# Designing a minibinder for a YlbF family regulator

The target is a YlbF family regulator from Eubacterium.

Target sequence: MSDTPMELARDIVNLIMESESYQRYKSALEQIISTPEQLEKLKEVISLQNEFGKKRLRGEDDFFLERHVSQNYYKLLLDEDMRDFFKYRKELADTFVSVYNTIADESFVKTLGITLS

Starting binder: MSEEEQEEKKKFIAILLGMLLGKVMGKDDEDIRQAAYDAYDKVSGSSPDDDEFDYFYDEALDLIA

Here is the predicted structure of the unmutated complex.
């Protein structure tokens, strides 16, 4: 019987790992990883997104960083594999937020600096 | 399930979701741990416990490793 927090967490991890949205995300990521140049570009954009997200969480406005992130992000989206990756990442992240809001506090999104939409 | 078990379940799931979401968003290990702690803190109310967090966090790491 899967009553314990540990057993429930294992079931949740398994459900997530077996889900179609996780598999699409993983497959899209693996496609990018196979090309070192694309992986480096992705890492740079993700790092910029995370830097901006941290500033937003602190209530700091940085219009130059926001523009820089946006410009580099849209350059990346010229590549179909990058479009797939960011699409599936968003879909998976939305799933995680939905699960959290179902069993916890709606403020989870604000804590991680992720925009629900 | 008792109230204590329900709270324990919520805390562990919050940590797990914070970790998974941080990993998917490409955060480094330090930021992933912070995201997990922030999620844990939110569901713990006014009395987060660092030893309890460390225990659950280590268990969550083992699950997703």
């Amino acid at each position: 019987m899967s009553d314990t927090p540990m057993e429930l967490a294992r079931d949740i991890v398994n459900l997530i790992m077996e889900s179609e949205s996780y598999q699409r995300y993983k497959s899209a990521l693996e496609q990018i990883i196979s090309t070192p140049e694309q992986l480096e570009k992705l890492k740079e954009v993700i790092s910029l997104q995370n830097e901006f997200g941290k500033k937003r969480l602190r209530g700091e406005d940085d219009f130059f960083l926001e523009r820089h992130v946006s410009q580099n992000y849209y350059k990346l989206l010229l590549d179909e594999d990058m479009r797939d990756f960011f699409k599936y990442r968003k879909e998976l992240a939305d799933t995680f937020v939905s699960v959290y809001n179902t069993i916890a506090d709606e403020s989870f999104v604000k804590t991680l600096g992720i925009t629900l939409s | 399930m008792s109230e204590e078990e329900q709270e324990e379940k919520k805390k562990f799931i919050a940590i797990l979701l914070g970790m998974l979401l941080g990993k998917v968003m490409g955060k480094d290990d330090e930021d992933i741990r912070q995201a997990a702690y922030d999620a844990y803190d939110k569901v713990s109310g006014s009395s987060p416990d660092d030893d309890e967090f460390d225990y659950f966090y280590d268990e969550a790491l083992d699950l997703i490793a």

All structures and effects on binding here are computed, and none has been tested experimentally.

## The binder's first helix and the loop beyond it

Problem 1. The starting binder is our reference. Is binding better after its mutation A14V?

Solution. No, it is predicted to be worse. Alanine, in the first helix, rests against the target's Y100, whereas valine only grazes Y100 and F108. Its branched side chain may fit this spot poorly.

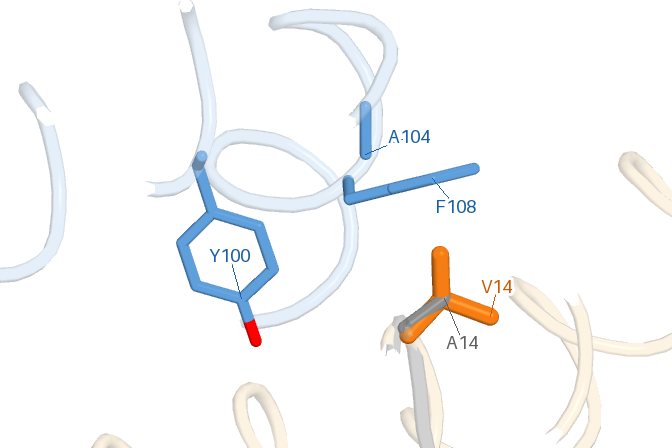
A14V near the target's Y100 and F108, with the old side chain gray, the new one orange and target residues blue. Only one of the repeated predictions is pictured each time, with dashes for its possible hydrogen bonds; some don't hold up in repeat predictions, and the text doesn't count them.

Problem 2. Is L17Y+M25E+K27N+D38S beneficial, detrimental or neutral?

Solution. Strongly detrimental, by prediction. The reference's L17 lies against the target's V99 and Y100, and its M25 against R89 and I114. More polar replacements may spoil that packing, but the variant cannot be placed reliably and no mutation is isolated.

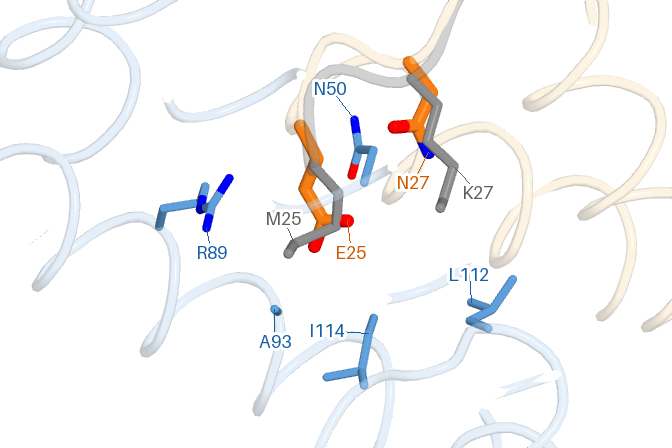
M25E and K27N, overlaid on the reference pose, near the target's N50, R89 and I114.

Problem 3. Does L20I improve binding?

Solution. No, predicted binding weakens. Leucine in the first helix meets the target's F96. Isoleucine is equally hydrophobic, so shape may matter, although its modeled placement is too uncertain to tell.

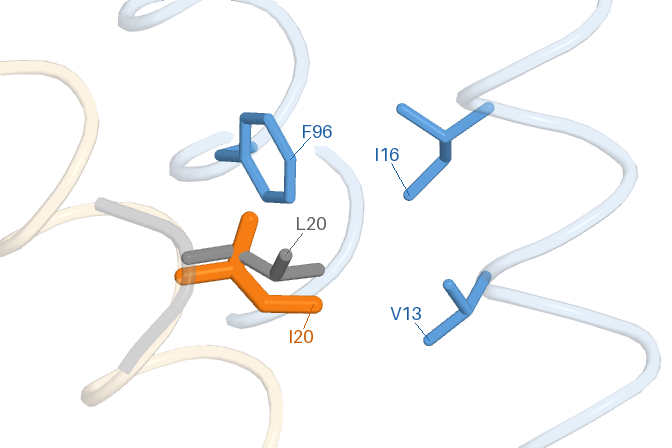
L20I beside the target's V13, I16 and F96.

Problem 4. Does K9F leave binding intact?

Solution. Yes, and the predicted improvement is large. Lysine in the first helix touches the target's P5 and L8. Phenylalanine keeps both and adds A9, I12 and L112, so this hydrophobic patch seems to suit a ring better than a charged chain. K9F joins the reference.

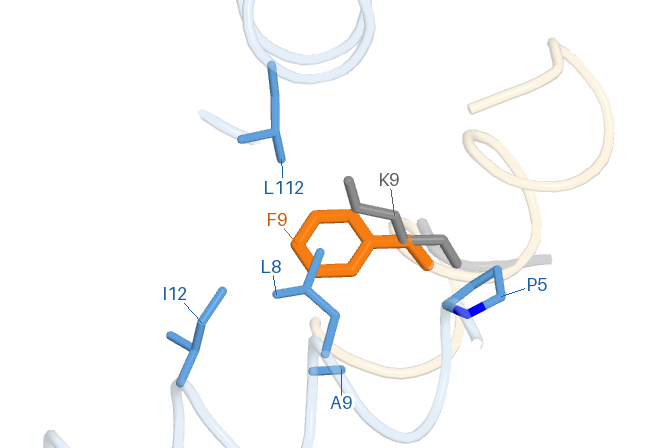
K9F among the target's P5, L8, A9, I12 and L112.

Problem 5. Would you expect M25Y to loosen the binder's hold?

Solution. Yes, it loosens in the model. Methionine ends the first helix, lying against the target's R89 and making a backbone hydrogen bond to N50. Tyrosine keeps R89 and adds A93 but loses that bond, perhaps because the rigid ring shifts the helix end.

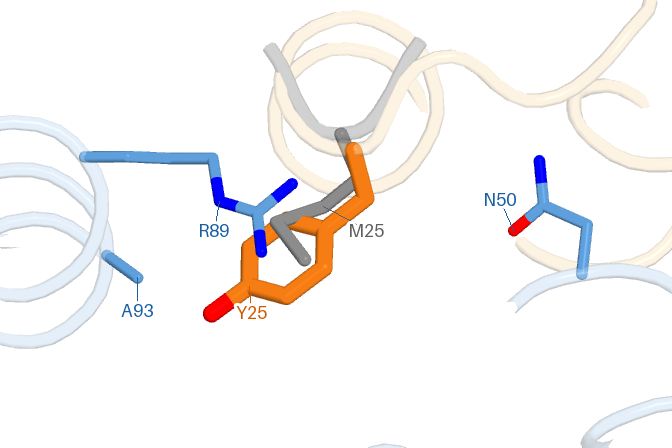
M25Y near the target's N50, R89 and A93.

Problem 6. Is binding better after K27M?

Solution. Better, yes, as predicted. This loop residue brushes the target's N50 as lysine, and N50 and I114 as methionine, which explains little. The benefit may be indirect, since the binder's L21 gains contact with the target's F108, and its K42 with E106 and T111. The reference now includes K27M.

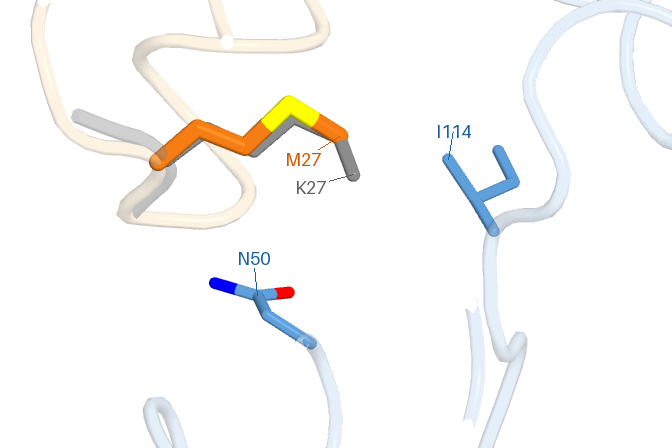
K27M near the target's N50 and I114.

## Around the target's F96

Problem 7. Which label fits L20K: beneficial, detrimental or neutral?

Solution. The prediction is detrimental. Lysine keeps leucine's contacts with the target's M17 and F96 and adds V13. Placing a charge among these nonpolar side chains probably costs more than the extra contact returns.

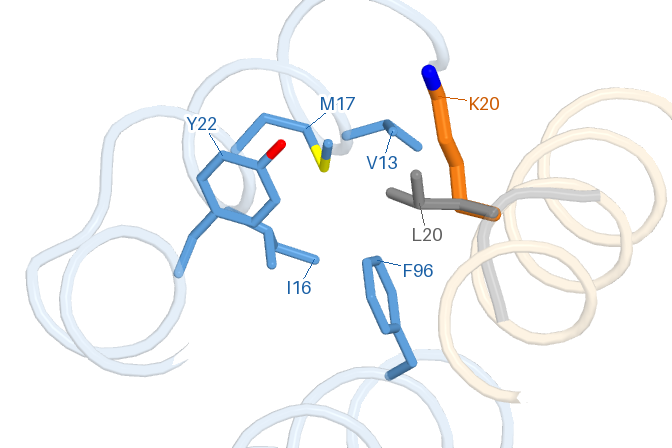
L20K beside the target's V13, M17 and F96.

Problem 8. Does F9S+L20F+D38S+E59N improve binding?

Solution. No, computed binding is worse. The binder's F20 reaches further, adding the target's V13 and I16. However, serine gives up most of the packing at binder position 9, and E59N removes the third helix's salt bridge to the target's R10. These losses may outweigh the gain.

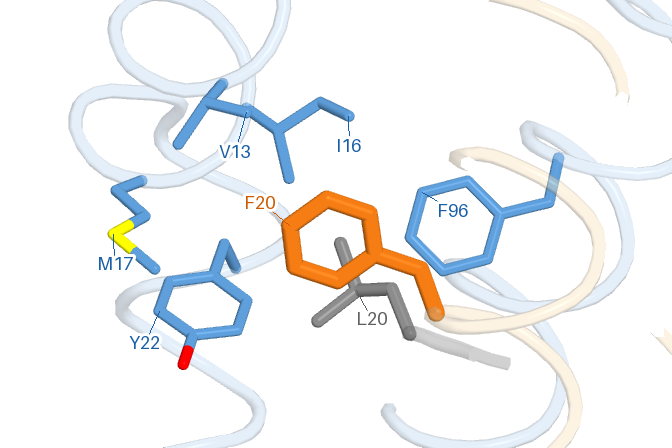
L20F among the target's V13, I16, M17 and F96.

Problem 9. Does L21I leave binding intact?

Solution. No, it is predicted to impair binding severely. From the first helix, leucine reaches the target's A93, F96, F108 and I114, while isoleucine meets only F96 and V97. Branching next to the backbone may disturb how the helix sits, as the neighboring L20 also loses the target's M17.

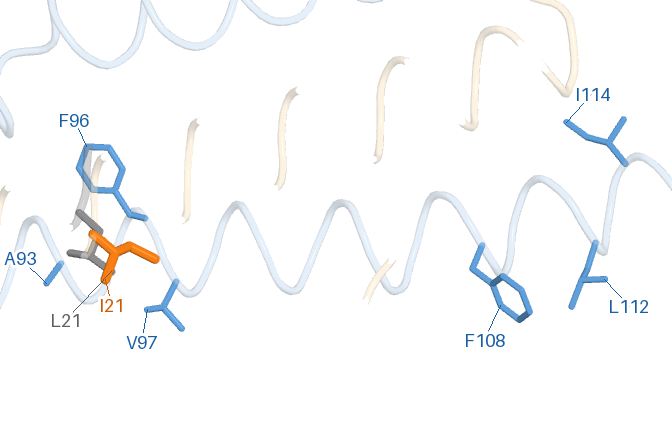
L21I near the target's A93, F96, V97, F108 and I114.

Problem 10. Would you expect E8D+F12M+G18I+M25L to loosen the hold?

Solution. Yes, the modeled hold is far looser. Along the binder's first helix, D8 loses the target's M6, M12 loses R10, and L25 loses the backbone bond to N50. The binder's I18 gains packing on the target's F108 and L112, but could crowd a space that glycine leaves open. The individual effects cannot be separated.

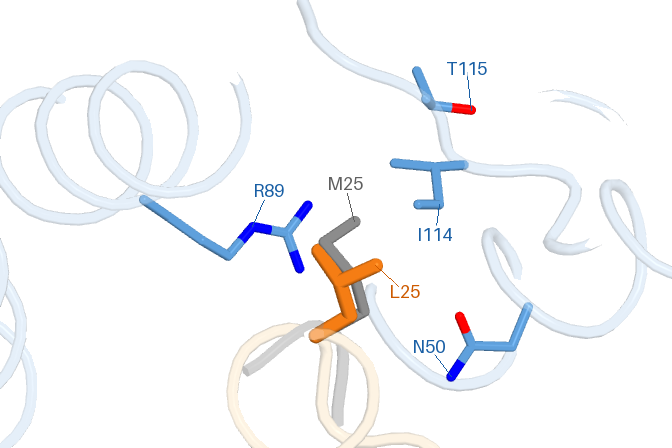
M25L near the target's N50, R89 and I114.

## Across the binder's three helices

Problem 11. Is binding better after F9I+L17M+V24Y+D31E?

Solution. No, it is predicted to be much worse, with no dependable placement. The reference's V24 nestles among the target's Y25, R89, L92 and F96, where tyrosine may be too large. The other mutations alter two hydrophobic contact sites and the binder's salt bridge to the target's K54, so they could also contribute.

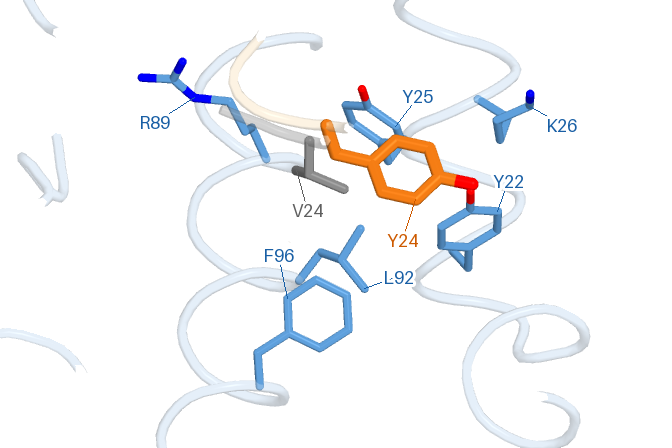
V24Y, overlaid on the reference pose, among the target's Y25, R89, L92 and F96.

Problem 12. Would you call E7Q+L21A+K42H+L63V beneficial, detrimental or neutral?

Solution. Beneficial, in the model. On the binder's second helix, H42 trades lysine's contacts with the target's E106 and T111 for packing and a hydrogen bond with Y100. The binder's A21 retains only the target's F96, its V63 retains only R10, and position 7 has no steady partner before or after. The new bond may help, but no mutation can be credited alone. All four enter the reference.

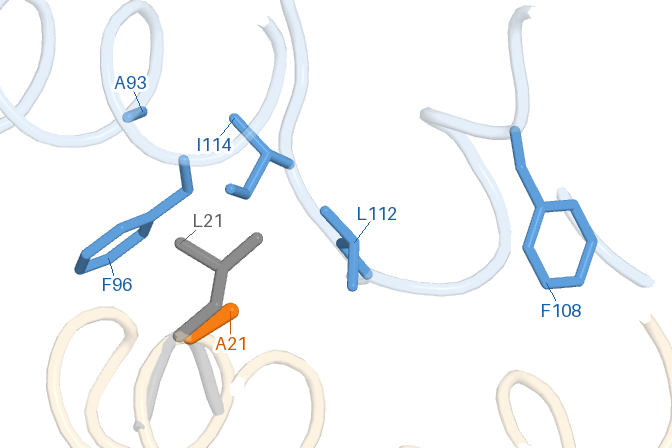
L21A near the target's A93, F96, F108 and I114.

Problem 13. Does E8F+L17Y+L20Q+D31P improve binding?

Solution. No, predicted binding is far worse, and the variant's position is uncertain. Polar groups arrive where the binder's leucines meet the target's F96, V99 and Y100. Proline also removes the charge that pairs with the target's K54 and may distort the binder's second helix. Any of these could contribute.

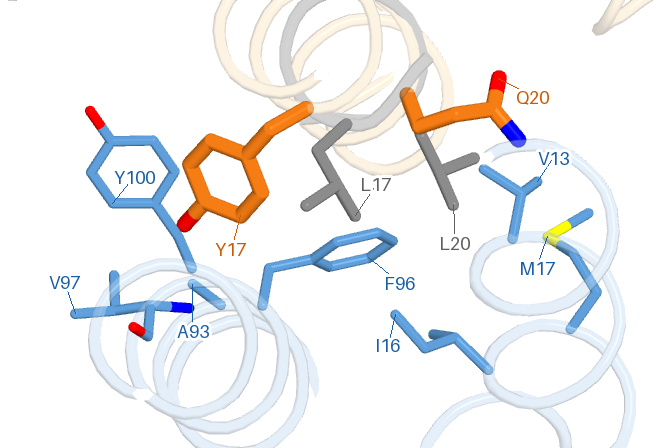
L17Y and L20Q near the target's M17, F96 and Y100.

Problem 14. Does I13K+A39D+Y55W+E59D leave binding intact?

Solution. No, a severe loss is predicted, without a trustworthy arrangement to inspect. The reference's I13 sits against the target's A9, I12 and I103, and its A39 lies near Y100 and F108. Charges plausibly suit neither site, though the third-helix mutations beside the target's M6 and R10 may matter too.

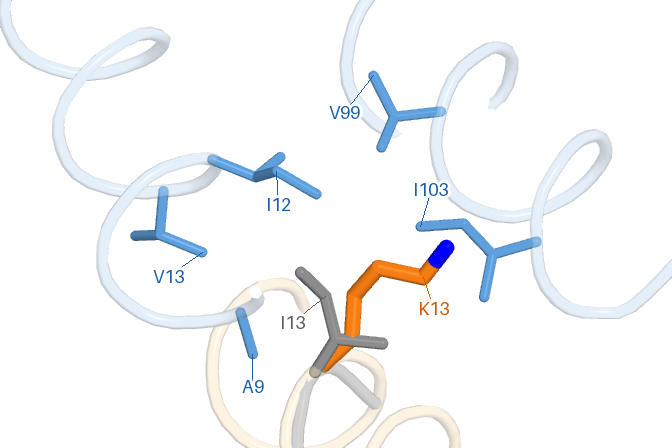
I13K, overlaid on the reference pose, near the target's A9, I12 and I103.

Problem 15. Would you expect I13T+L16A+L20I+F56E to loosen the hold?

Solution. Yes, greatly, according to the model, which finds no reliable placement. The original side chains cover the target's M6, A9, I12, V13 and F96, among others. Three replacements are smaller or more polar, probably eroding this hydrophobic seam, and L20I is already unfavorable alone.

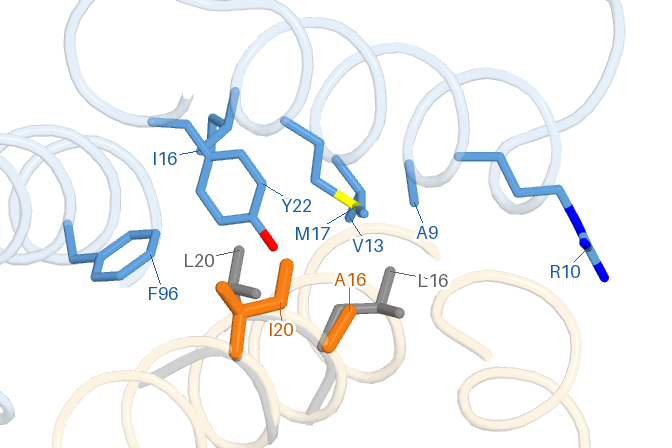
L16A and L20I near the target's A9, V13, M17 and F96.

Problem 16. Is binding better after E8V+A21W+V24I+Y55F?

Solution. No, the prediction is worse. The binder's W21 adds the target's A93 and I114, while V8 and F55 keep their predecessors' contacts. The binder's I24 adds the target's Y22 but loses a backbone hydrogen bond to Y25, and its H42 loses the bond to Y100. Added bulk may push these partners out of alignment.

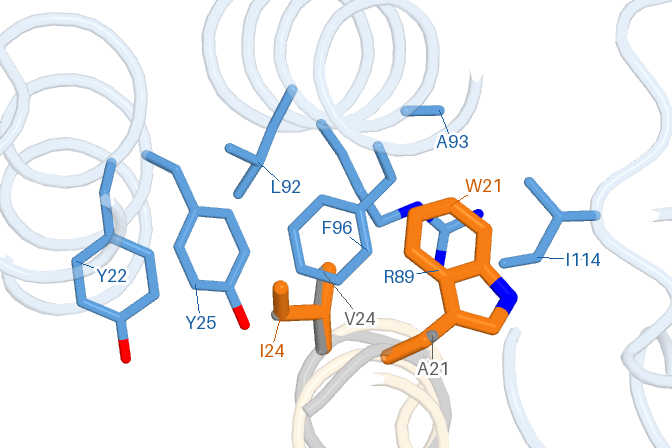
A21W and V24I near the target's Y22, Y25, A93, F96 and I114.

## What this target wants from a binder

The best design comes from trial 12, carries E7Q+K9F+L21A+K27M+K42H+L63V, and is predicted to bind far better than the starting binder.

Its sequence: MSEEEQQEFKKFIAILLGMLAGKVMGMDDEDIRQAAYDAYDHVSGSSPDDDEFDYFYDEALDVIA

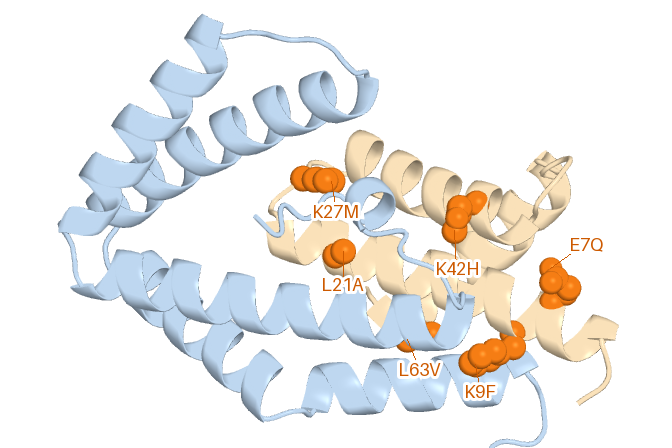
The whole complex, with the target pale blue, the binder pale orange and side chains that differ from the start as orange spheres.

The predictions favor a hydrophobic face on the binder's first helix. Phenylalanine at position 9, against the target's P5, L8, A9 and I12, gives the largest gain from a single mutation. The binder's F12, I13, L16 and L17 continue that face, while its L20 and compact V24 meet the target's F96. Alanine is preferred to valine at binder position 14 and is tolerated at 21 in combination.

At the edges, the predictions favor methionine at binder positions 25 and 27. The best design also has backbone hydrogen bonds to the target's Y25 and N50, and pairs the binder's D31, H42 and E59 with the target's K54, Y100 and R10, respectively, though none of these pairings is tested alone.

The predictions argue against charge at binder position 20, isoleucine at 20 or 21, and tyrosine at 25. Combinations that make the hydrophobic face more polar also fare poorly. Shape and chemistry appear to matter more than simply touching more of the target.